Q: What surface does this nanobody cover on its target, a DUF3775 domain-containing protein from Pseudomonadota?

Target: MAAVTHVCTIEHVAKMLDEDLEMLEAIAENDDNLSYGAIISIYTGSEEGITALTNDGIGELKDMLHDARRSPDAWHSFLKDFVADPDIIARVKENGPR

Starting nanobody: QVQLVESGGGLVQAGGSLRLSCAASGRTISIYATGWFRQAPGKEREFVAAIRKGRGNTYYADSVKGRFTISRDNAKNTVYLQMNSLKPEDTAVYYCAALEHYRKVRREESYDYWGQGTQVTVSS

This is the structural model for those sequences.
């Protein structure tokens, strides 16, 4: 019998990790940022799909964010490279590293 | 504090194959993303392929996609670049590099440690 693998919507992941949702969405937008199979797109027949993460994807995201927060310089560099959007970066930087 | 040594370069005819090795010492290769870069005479060093730490996501330059395969053997502490269907334009010095953190794998500036390079020459 095949194992059932659950996924979490990116909105729920943001709540679970206490992270900015738009930041996570920006990270997930570029396929080069997370491993293949970390992100699942769910189409419900509406114009918008739903982005979800596997357990492996959640783990990778946690490791990535922990590594990025090792210093203020690392955090700034990470946001520039992986998030890119200046409005999101400005908001996240005003909240400070955690 | 990881040291990287490339090997397996040489002269090969167009259409041939060659496997490069990047042997690591001092630290376990599995804690790094490993990239291969190459530099032809008179040209800038360019990205070839990379493999991320952990699950081993792979990345390729468009010019080598489908012909080159990057892989990691943690037991041998070595990363390989299998190069098939070689062309004269693949002639270059090939470098391996290691990246400890999560940075963009296609950028050479992301990598902290570099090998000394191995020459690959593809003749017509």
């Amino acid at each position: 019998m095949a194992a059932v693998t659950h996924v979490c919507t990116i909105e729920h992941v943001a709540k679970m990790l206490d992270e900015d949702l738009e930041m996570l969405e920006a990270i997930a937008e570029n396929d080069d940022n997370l491993s293949y199979g970390a992100i699942i797109s769910i189409y419900t027949g509406s114009e918008e799909g739903i982005t979800a993460l596997t357990n492996d994807g959640i783990g990778e995201l946690k490791d990535m964010l922990h590594d990025a927060r090792r210093s203020p310089d690392a955090w700034h560099s990470f946001l520039k490279d992986f998030v890119a959007d200046p409005d999101i970066i400005a908001r996240v930087k005003e909240n400070g590293p955690r | 504090q990881v040291q990287l040594v490339e090997s397996g370069g040489g002269l090969v005819q167009a259409g041939g194959s060659l496997r490069l090795s990047c042997a690591a010492s001092g630290r376990t290769i599995s804690i790094y993303a490993t990239g291969w870069f190459r530099q032809a005479p008179g040209k800038e060093r360019e990205f070839v392929a990379a493999i991320r730490k952990g699950r081993g996501n792979t990345y390729y330059a468009d010019s080598v996609k489908g012909r080159f395969t990057i892989s990691r053997d943690n037991a041998k502490n070595t990363v390989y670049l299998q190069m098939n269907s070689l062309k004269p334009e693949d002639t270059a010095v090939y470098y391996c590099a290691a990246l400890e953190h999560y940075r963009k794998v296609r950028r050479e500036e992301s990598y902290d440690y570099w090998g000394q390079g191995t020459q690959v020459t593809v003749s017509s």

A: A largely acidic patch, with Asp32, Asn33, Ser35 and Tyr36 in a loop and Asp56, Met64, Asp67, Arg70 and Asp81 on helices. The binder meets it with CDR2 and CDR3, numbered sequentially rather than by an antibody scheme. All structures and binding changes here are computed, not measured. Each candidate is compared with the template, the best design so far.

Q: What happens when binder Arg106, which forms a salt bridge from CDR3 to target Asp32, changes to Asn?

A: Predicted binding is about the same. Asn only grazes Asp32, so the bridge seems dispensable. The template stays.

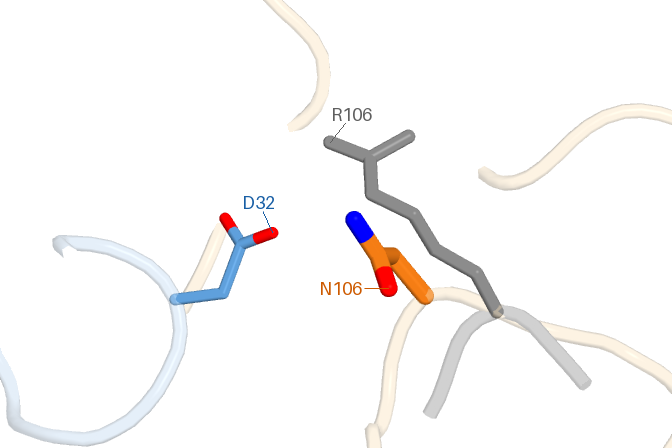
Arg106 to Asn beside Asp32, with the old side chain gray, the new one orange and target residues blue. These views use one predicted model apiece and draw its polar contacts as dashes; the text follows the consensus of the predictions, so the two can differ.

Q: In CDR2, Arg55 pairs with target Asp56 and hydrogen bonds to the target's Tyr36 backbone. What about Arg55 to Phe?

A: It leaves predicted binding level and is not kept. Phe rests against Ser35 and Asp56, perhaps offsetting the lost polar bonds. Binder Lys104 leaves target Asn33 and replaces Arg106 as Asp32's partner.

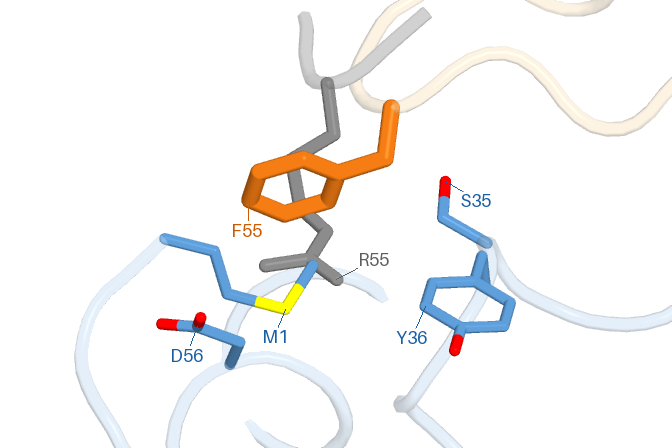
Arg55 to Phe, with target Ser35, Tyr36 and Asp56.

Q: Tyr102 in CDR3 lies against target Met64, and its backbone bonds to Asp67. How does Tyr102 to Asn fare?

A: It underperforms in silico, and the model cannot place the binder reliably. Small, polar Asn probably cannot cover the greasy methionine as a ring does.

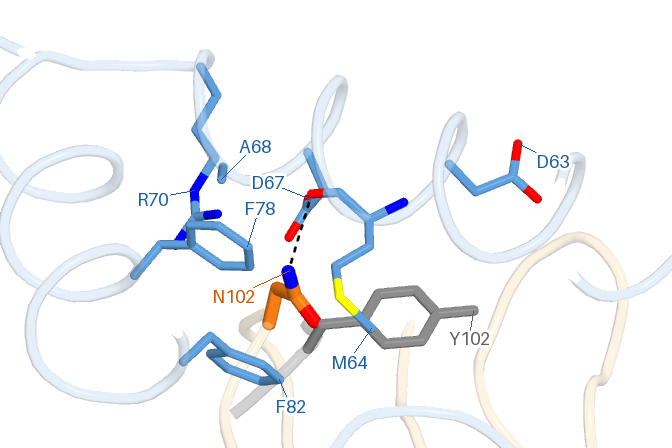
Tyr102 to Asn, near target Met64 and Asp67.

Q: And Tyr59 to Ser in CDR2? The tyrosine touches target Asp32 and bonds to its backbone.

A: The candidate is predicted to bind about as well, so the template stands. Ser makes no lasting contact, but binder Arg55 gains a bond to the Asp56 backbone and contact with Glu60, which may compensate.

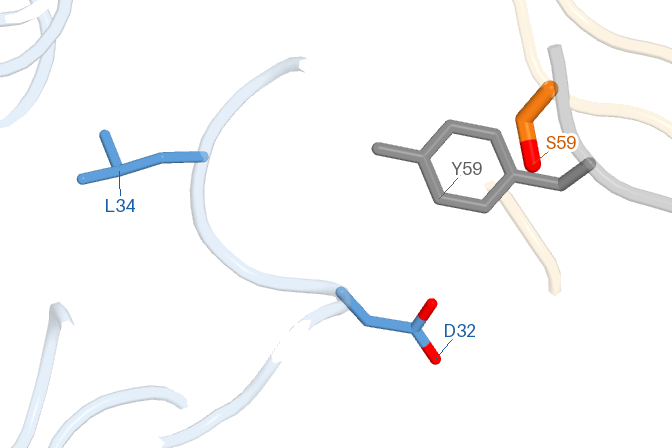
Tyr59 to Ser, with target Asp32 and Leu34.

Q: His101 in CDR3 bonds to target Asp67 and leans on it and Arg70, while Tyr102 covers Met64. What about His101 to Lys with Tyr102 to Glu?

A: Predicted binding is weaker, with no dependable pose. Glu would bring negative charge to an acidic helix, and Lys positive charge near Arg70, but their effects cannot be separated.

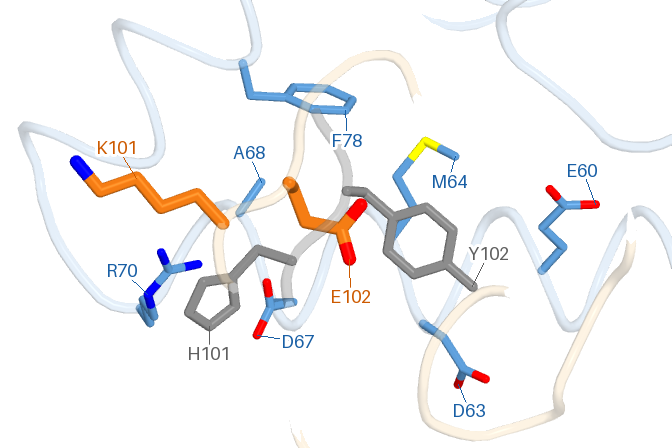
His101 to Lys and Tyr102 to Glu, near target Met64, Asp67 and Arg70.

Q: Binder Arg103 in CDR3 sits near the like charge of target Arg70. What does Arg103 to Ser do?

A: It makes no real difference in silico and is not adopted. Ser brushes target Phe82, and Lys104 loses its bond to Asn33. Any repulsion is apparently a minor cost.

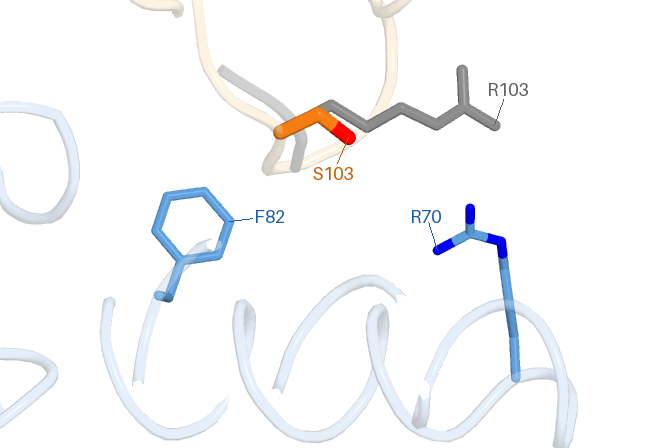
Arg103 to Ser, with target Arg70 and Phe82.

Q: Asn57 in CDR2 lies along target Ser35 and Tyr36, bonding to the latter's backbone. What if Asn57 to Ser accompanies Tyr102 to Lys, at the Met64 contact?

A: The pair is predicted to bind worse, and its placement is uncertain. Losing the ring could be enough, given the Asn102 result, though Ser57 may contribute.

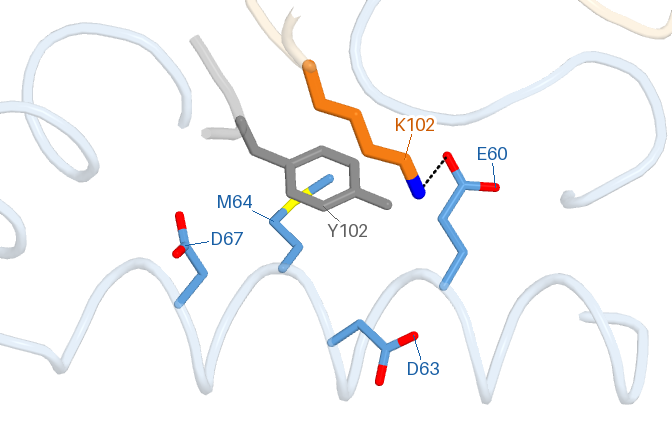
Tyr102 to Lys, near target Asp63, Met64 and Asp67.

Q: How about Asn57 to Thr, at that same loop contact, with Lys104 to Met? That CDR3 lysine bonds to target Asn33 and touches Asp81.

A: This candidate underperforms in silico, without a trustworthy pose. Met lacks the charge suited to nearby aspartates, and Thr may not reach the Tyr36 backbone. Either could be responsible.

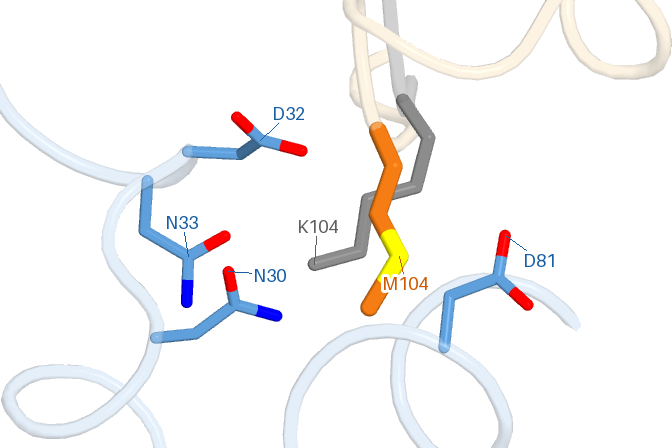
Lys104 to Met, near target Asp32, Asn33 and Asp81.

Q: What about Tyr59 to His, replacing the ring that touches Asp32 and bonds to its backbone?

A: Predicted binding is stronger, and this becomes the template. His still touches Asp32 but now bonds to its side chain, plausibly a good match between imidazole and carboxylate. The gain comes despite losing the links from Lys104 to Asn33 and Arg106 to Asp32.

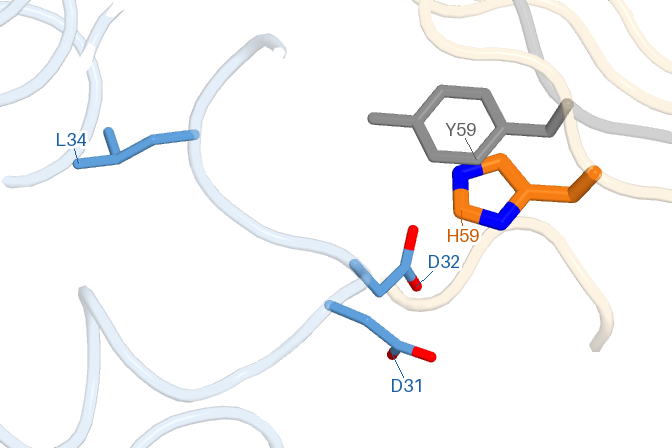
Tyr59 to His, with target Asp31, Asp32 and Leu34.

Q: His101 bonds to target Asp67 and rests against Arg70. How does His101 to Gln do?

A: It is predicted to bind far worse, and no reliable pose emerges. Gln can also hydrogen bond, so the flat ring's fit against these residues probably matters.

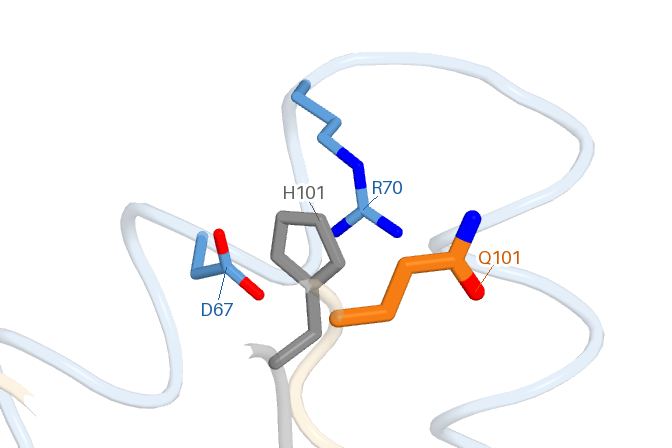
His101 to Gln, with target Asp67 and Arg70.

Q: Thr58 in CDR2 has no stable contact with the target. What about Thr58 to Arg?

A: Predicted binding is essentially unchanged. Arg finds no partner either, and the template keeps Thr.

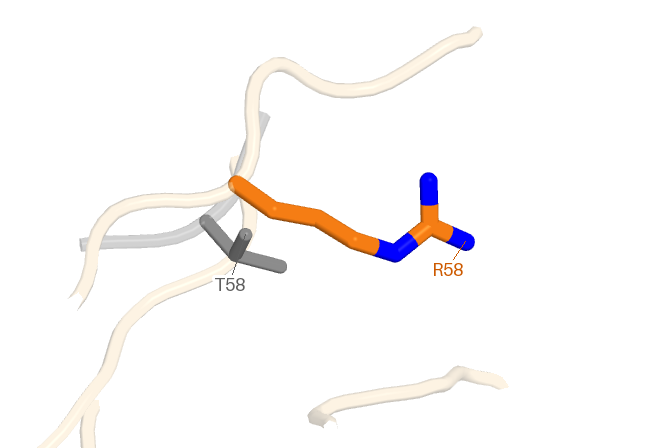
Thr58 to Arg, with no target residue close enough to draw.

Q: In this template, neither Leu99 nor Arg106 in CDR3 holds on to the target. What follows from Leu99 to Glu with Arg106 to His?

A: The pair outperforms the template in silico and is carried forward. Glu99 makes no steady contact, and His106 only skims Asp32. Elsewhere, binder Arg52 moves its bond from the backbone of Asp32 to that of Asn33, Lys53 pairs with Asp67, and Asn57 meets Glu60. The benefit may come from resettling the binder, and neither mutation can be credited alone.

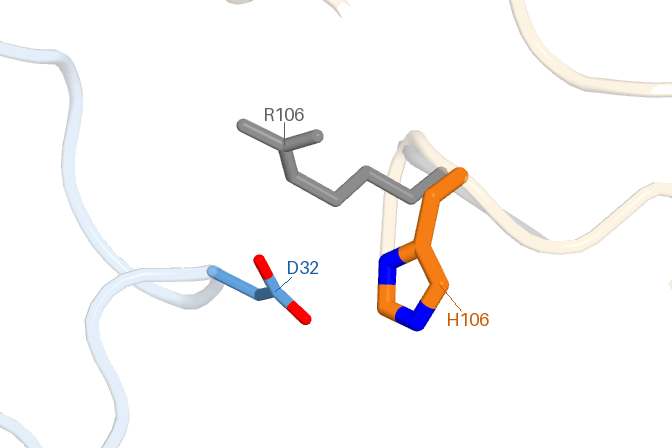
Arg106 to His beside target Asp32, with the old binder laid onto the new pose.

Q: Arg55 now pairs with target Asp56 and lies against Gly59. And Arg55 to Lys?

A: Predicted binding weakens. Lys loses the bridge and scarcely reaches Gly59 and Asp63. Charge alone seems insufficient; a broad, flat group, which Arg and Phe share, may help.

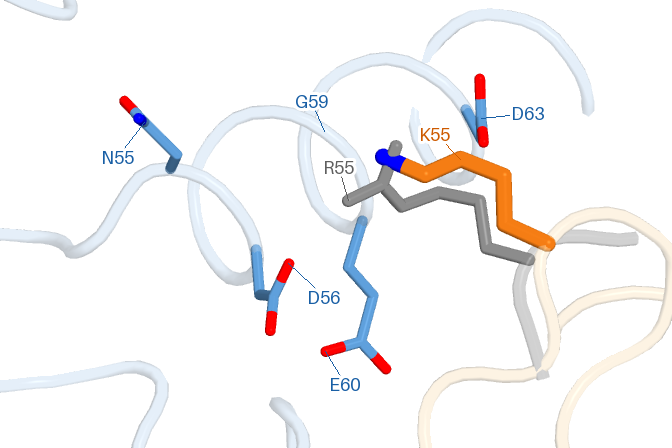
Arg55 to Lys, near target Asp56, Gly59 and Asp63.

Q: Thr58 now lightly touches target Ser35 and Tyr36. What does Thr58 to Arg do on this template?

A: It is predicted to bind better and is kept. Its backbone bonds to that of Tyr36, binder Lys65 settles against Tyr36, and Lys104 bonds to the Asp81 backbone. Bonds from Lys53 to Asp67 and His101 to Arg70 disappear. The same mutation was neutral before, so its value probably depends on this loop lying closer to the target.

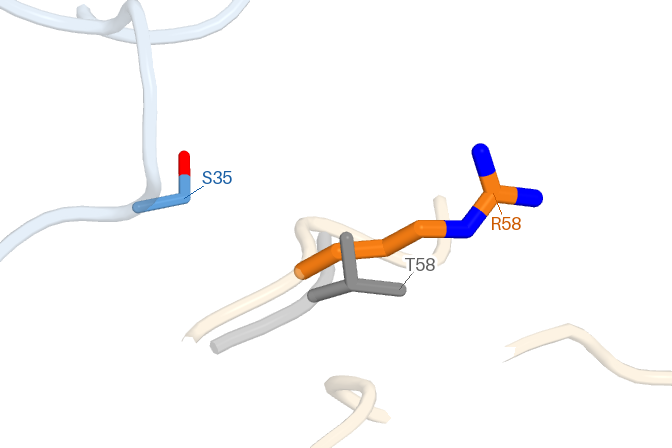
Thr58 to Arg, beside target Ser35.

Q: Tyr102 now covers target Asp63, Met64 and Asp67, keeping its backbone bond. How about Tyr102 to Arg?

A: It underperforms badly in silico, leaving the pose unresolved. Even with acids nearby, positive charge apparently cannot replace the ring over Met64.

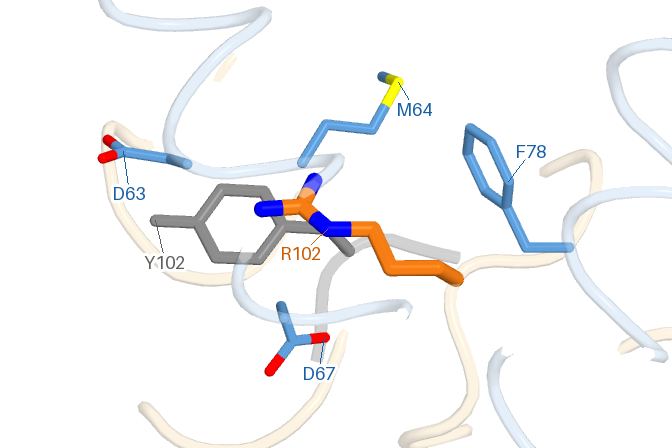
Tyr102 to Arg, near target Asp63, Met64 and Asp67.

Q: Gly54 in CDR2 makes no lasting target contact. What happens with Gly54 to Ile?

A: Predicted binding is stronger, making this the template. Ile stays clear of the target too, while framework Tyr60 gains contact with Tyr36 and Arg52 loses its bond to Asn33. The contacts do not clearly explain the gain, though replacing glycine may stiffen the loop.

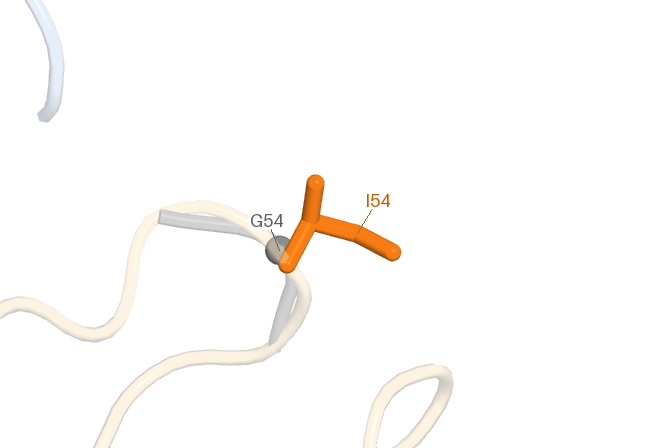
Gly54 to Ile, with no target residue close enough to draw.

Q: Lys104 bonds to target Asn33 and the Asp81 backbone, and rests on Asp81 and Phe82. What about Lys104 to Val?

A: The candidate is predicted to bind much worse. Val still touches Asp81 and Phe82 but forms neither bond, and Tyr60 leaves Tyr36. The long side chain's charged tip seems to matter, consistent with the earlier Met pair.

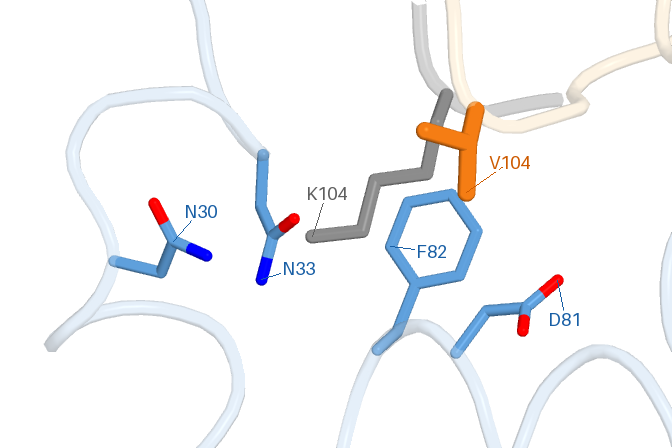
Lys104 to Val, with target Asn33, Asp81 and Phe82.

Q: Arg55 lies against target Gly59 and now pairs with Asp63. How does Arg55 to Leu fare?

A: Predicted binding is far weaker. Leu keeps the Gly59 contact but loses the bridge, and Tyr60 again leaves Tyr36. Phe was tolerated in an earlier pose, but this one appears to rely on arginine reaching the acidic helix.

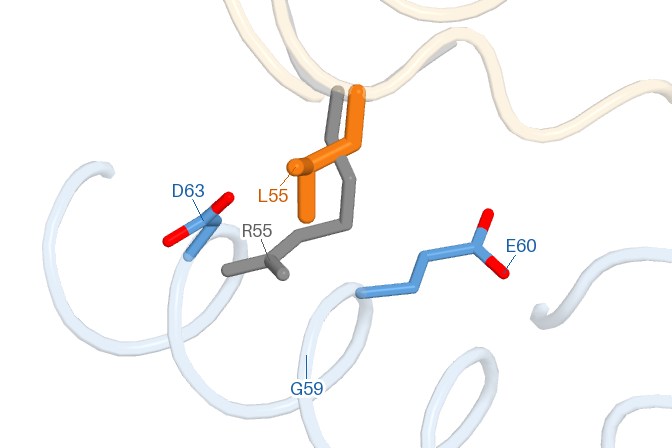
Arg55 to Leu, with target Gly59, Glu60 and Asp63.

Q: Arg107 in CDR3 forms a salt bridge with target Asp81. And Arg107 to Val?

A: It underperforms in silico. Short, uncharged Val has no steady contact, so the lost bridge is the likely cause.

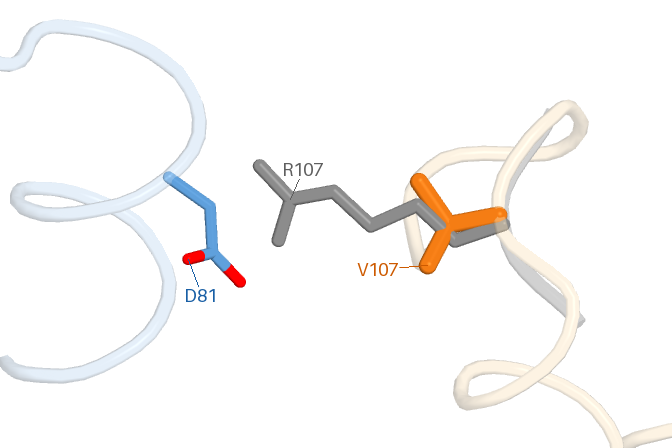
Arg107 to Val, beside target Asp81.

Q: Which design is best overall?

A: The one carrying Gly54 to Ile, Thr58 to Arg, Tyr59 to His, Leu99 to Glu and Arg106 to His. It is predicted to bind far better than the start, with a confidently modelled interface.

Final nanobody: QVQLVESGGGLVQAGGSLRLSCAASGRTISIYATGWFRQAPGKEREFVAAIRKIRGNRHYADSVKGRFTISRDNAKNTVYLQMNSLKPEDTAVYYCAAEEHYRKVHREESYDYWGQGTQVTVSS

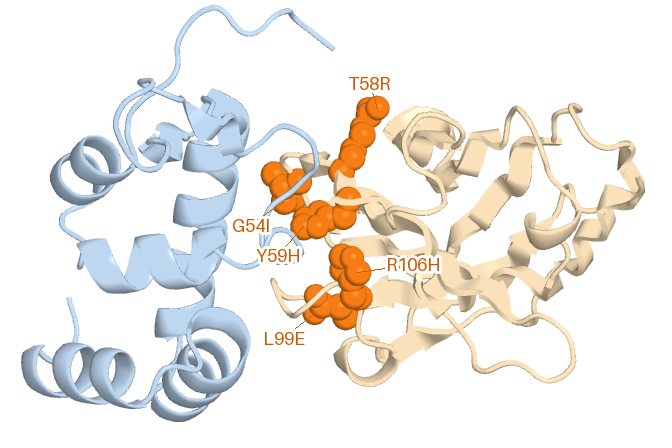
The final complex, target pale blue and binder pale orange, with side chains that differ from the start as orange spheres.

Q: What does this target want from a binder?

A: The predictions favor rings on the helix bearing Met64, with binder His101 against Asp67 and Arg70 and Tyr102 across Asp63, Met64 and Asp67. Around them they favor long, positive side chains: Arg55 for Asp63, Lys104 for Asn33 and Asp81, and Arg107 for Asp81.

They also favor His at binder position 59, which ends up on Leu34 and Ser35 and shares Glu60 with Arg52 and Asn57. Target Tyr36 is held by the Arg58 backbone and framework Tyr60 and Lys65. Binder positions 103 and 106 appear more forgiving.

The changes they disfavor are replacing the rings at 101 and 102 with flexible polar or charged side chains, putting aliphatic residues at 55, 104 or 107, and treating Lys as equivalent to Arg55.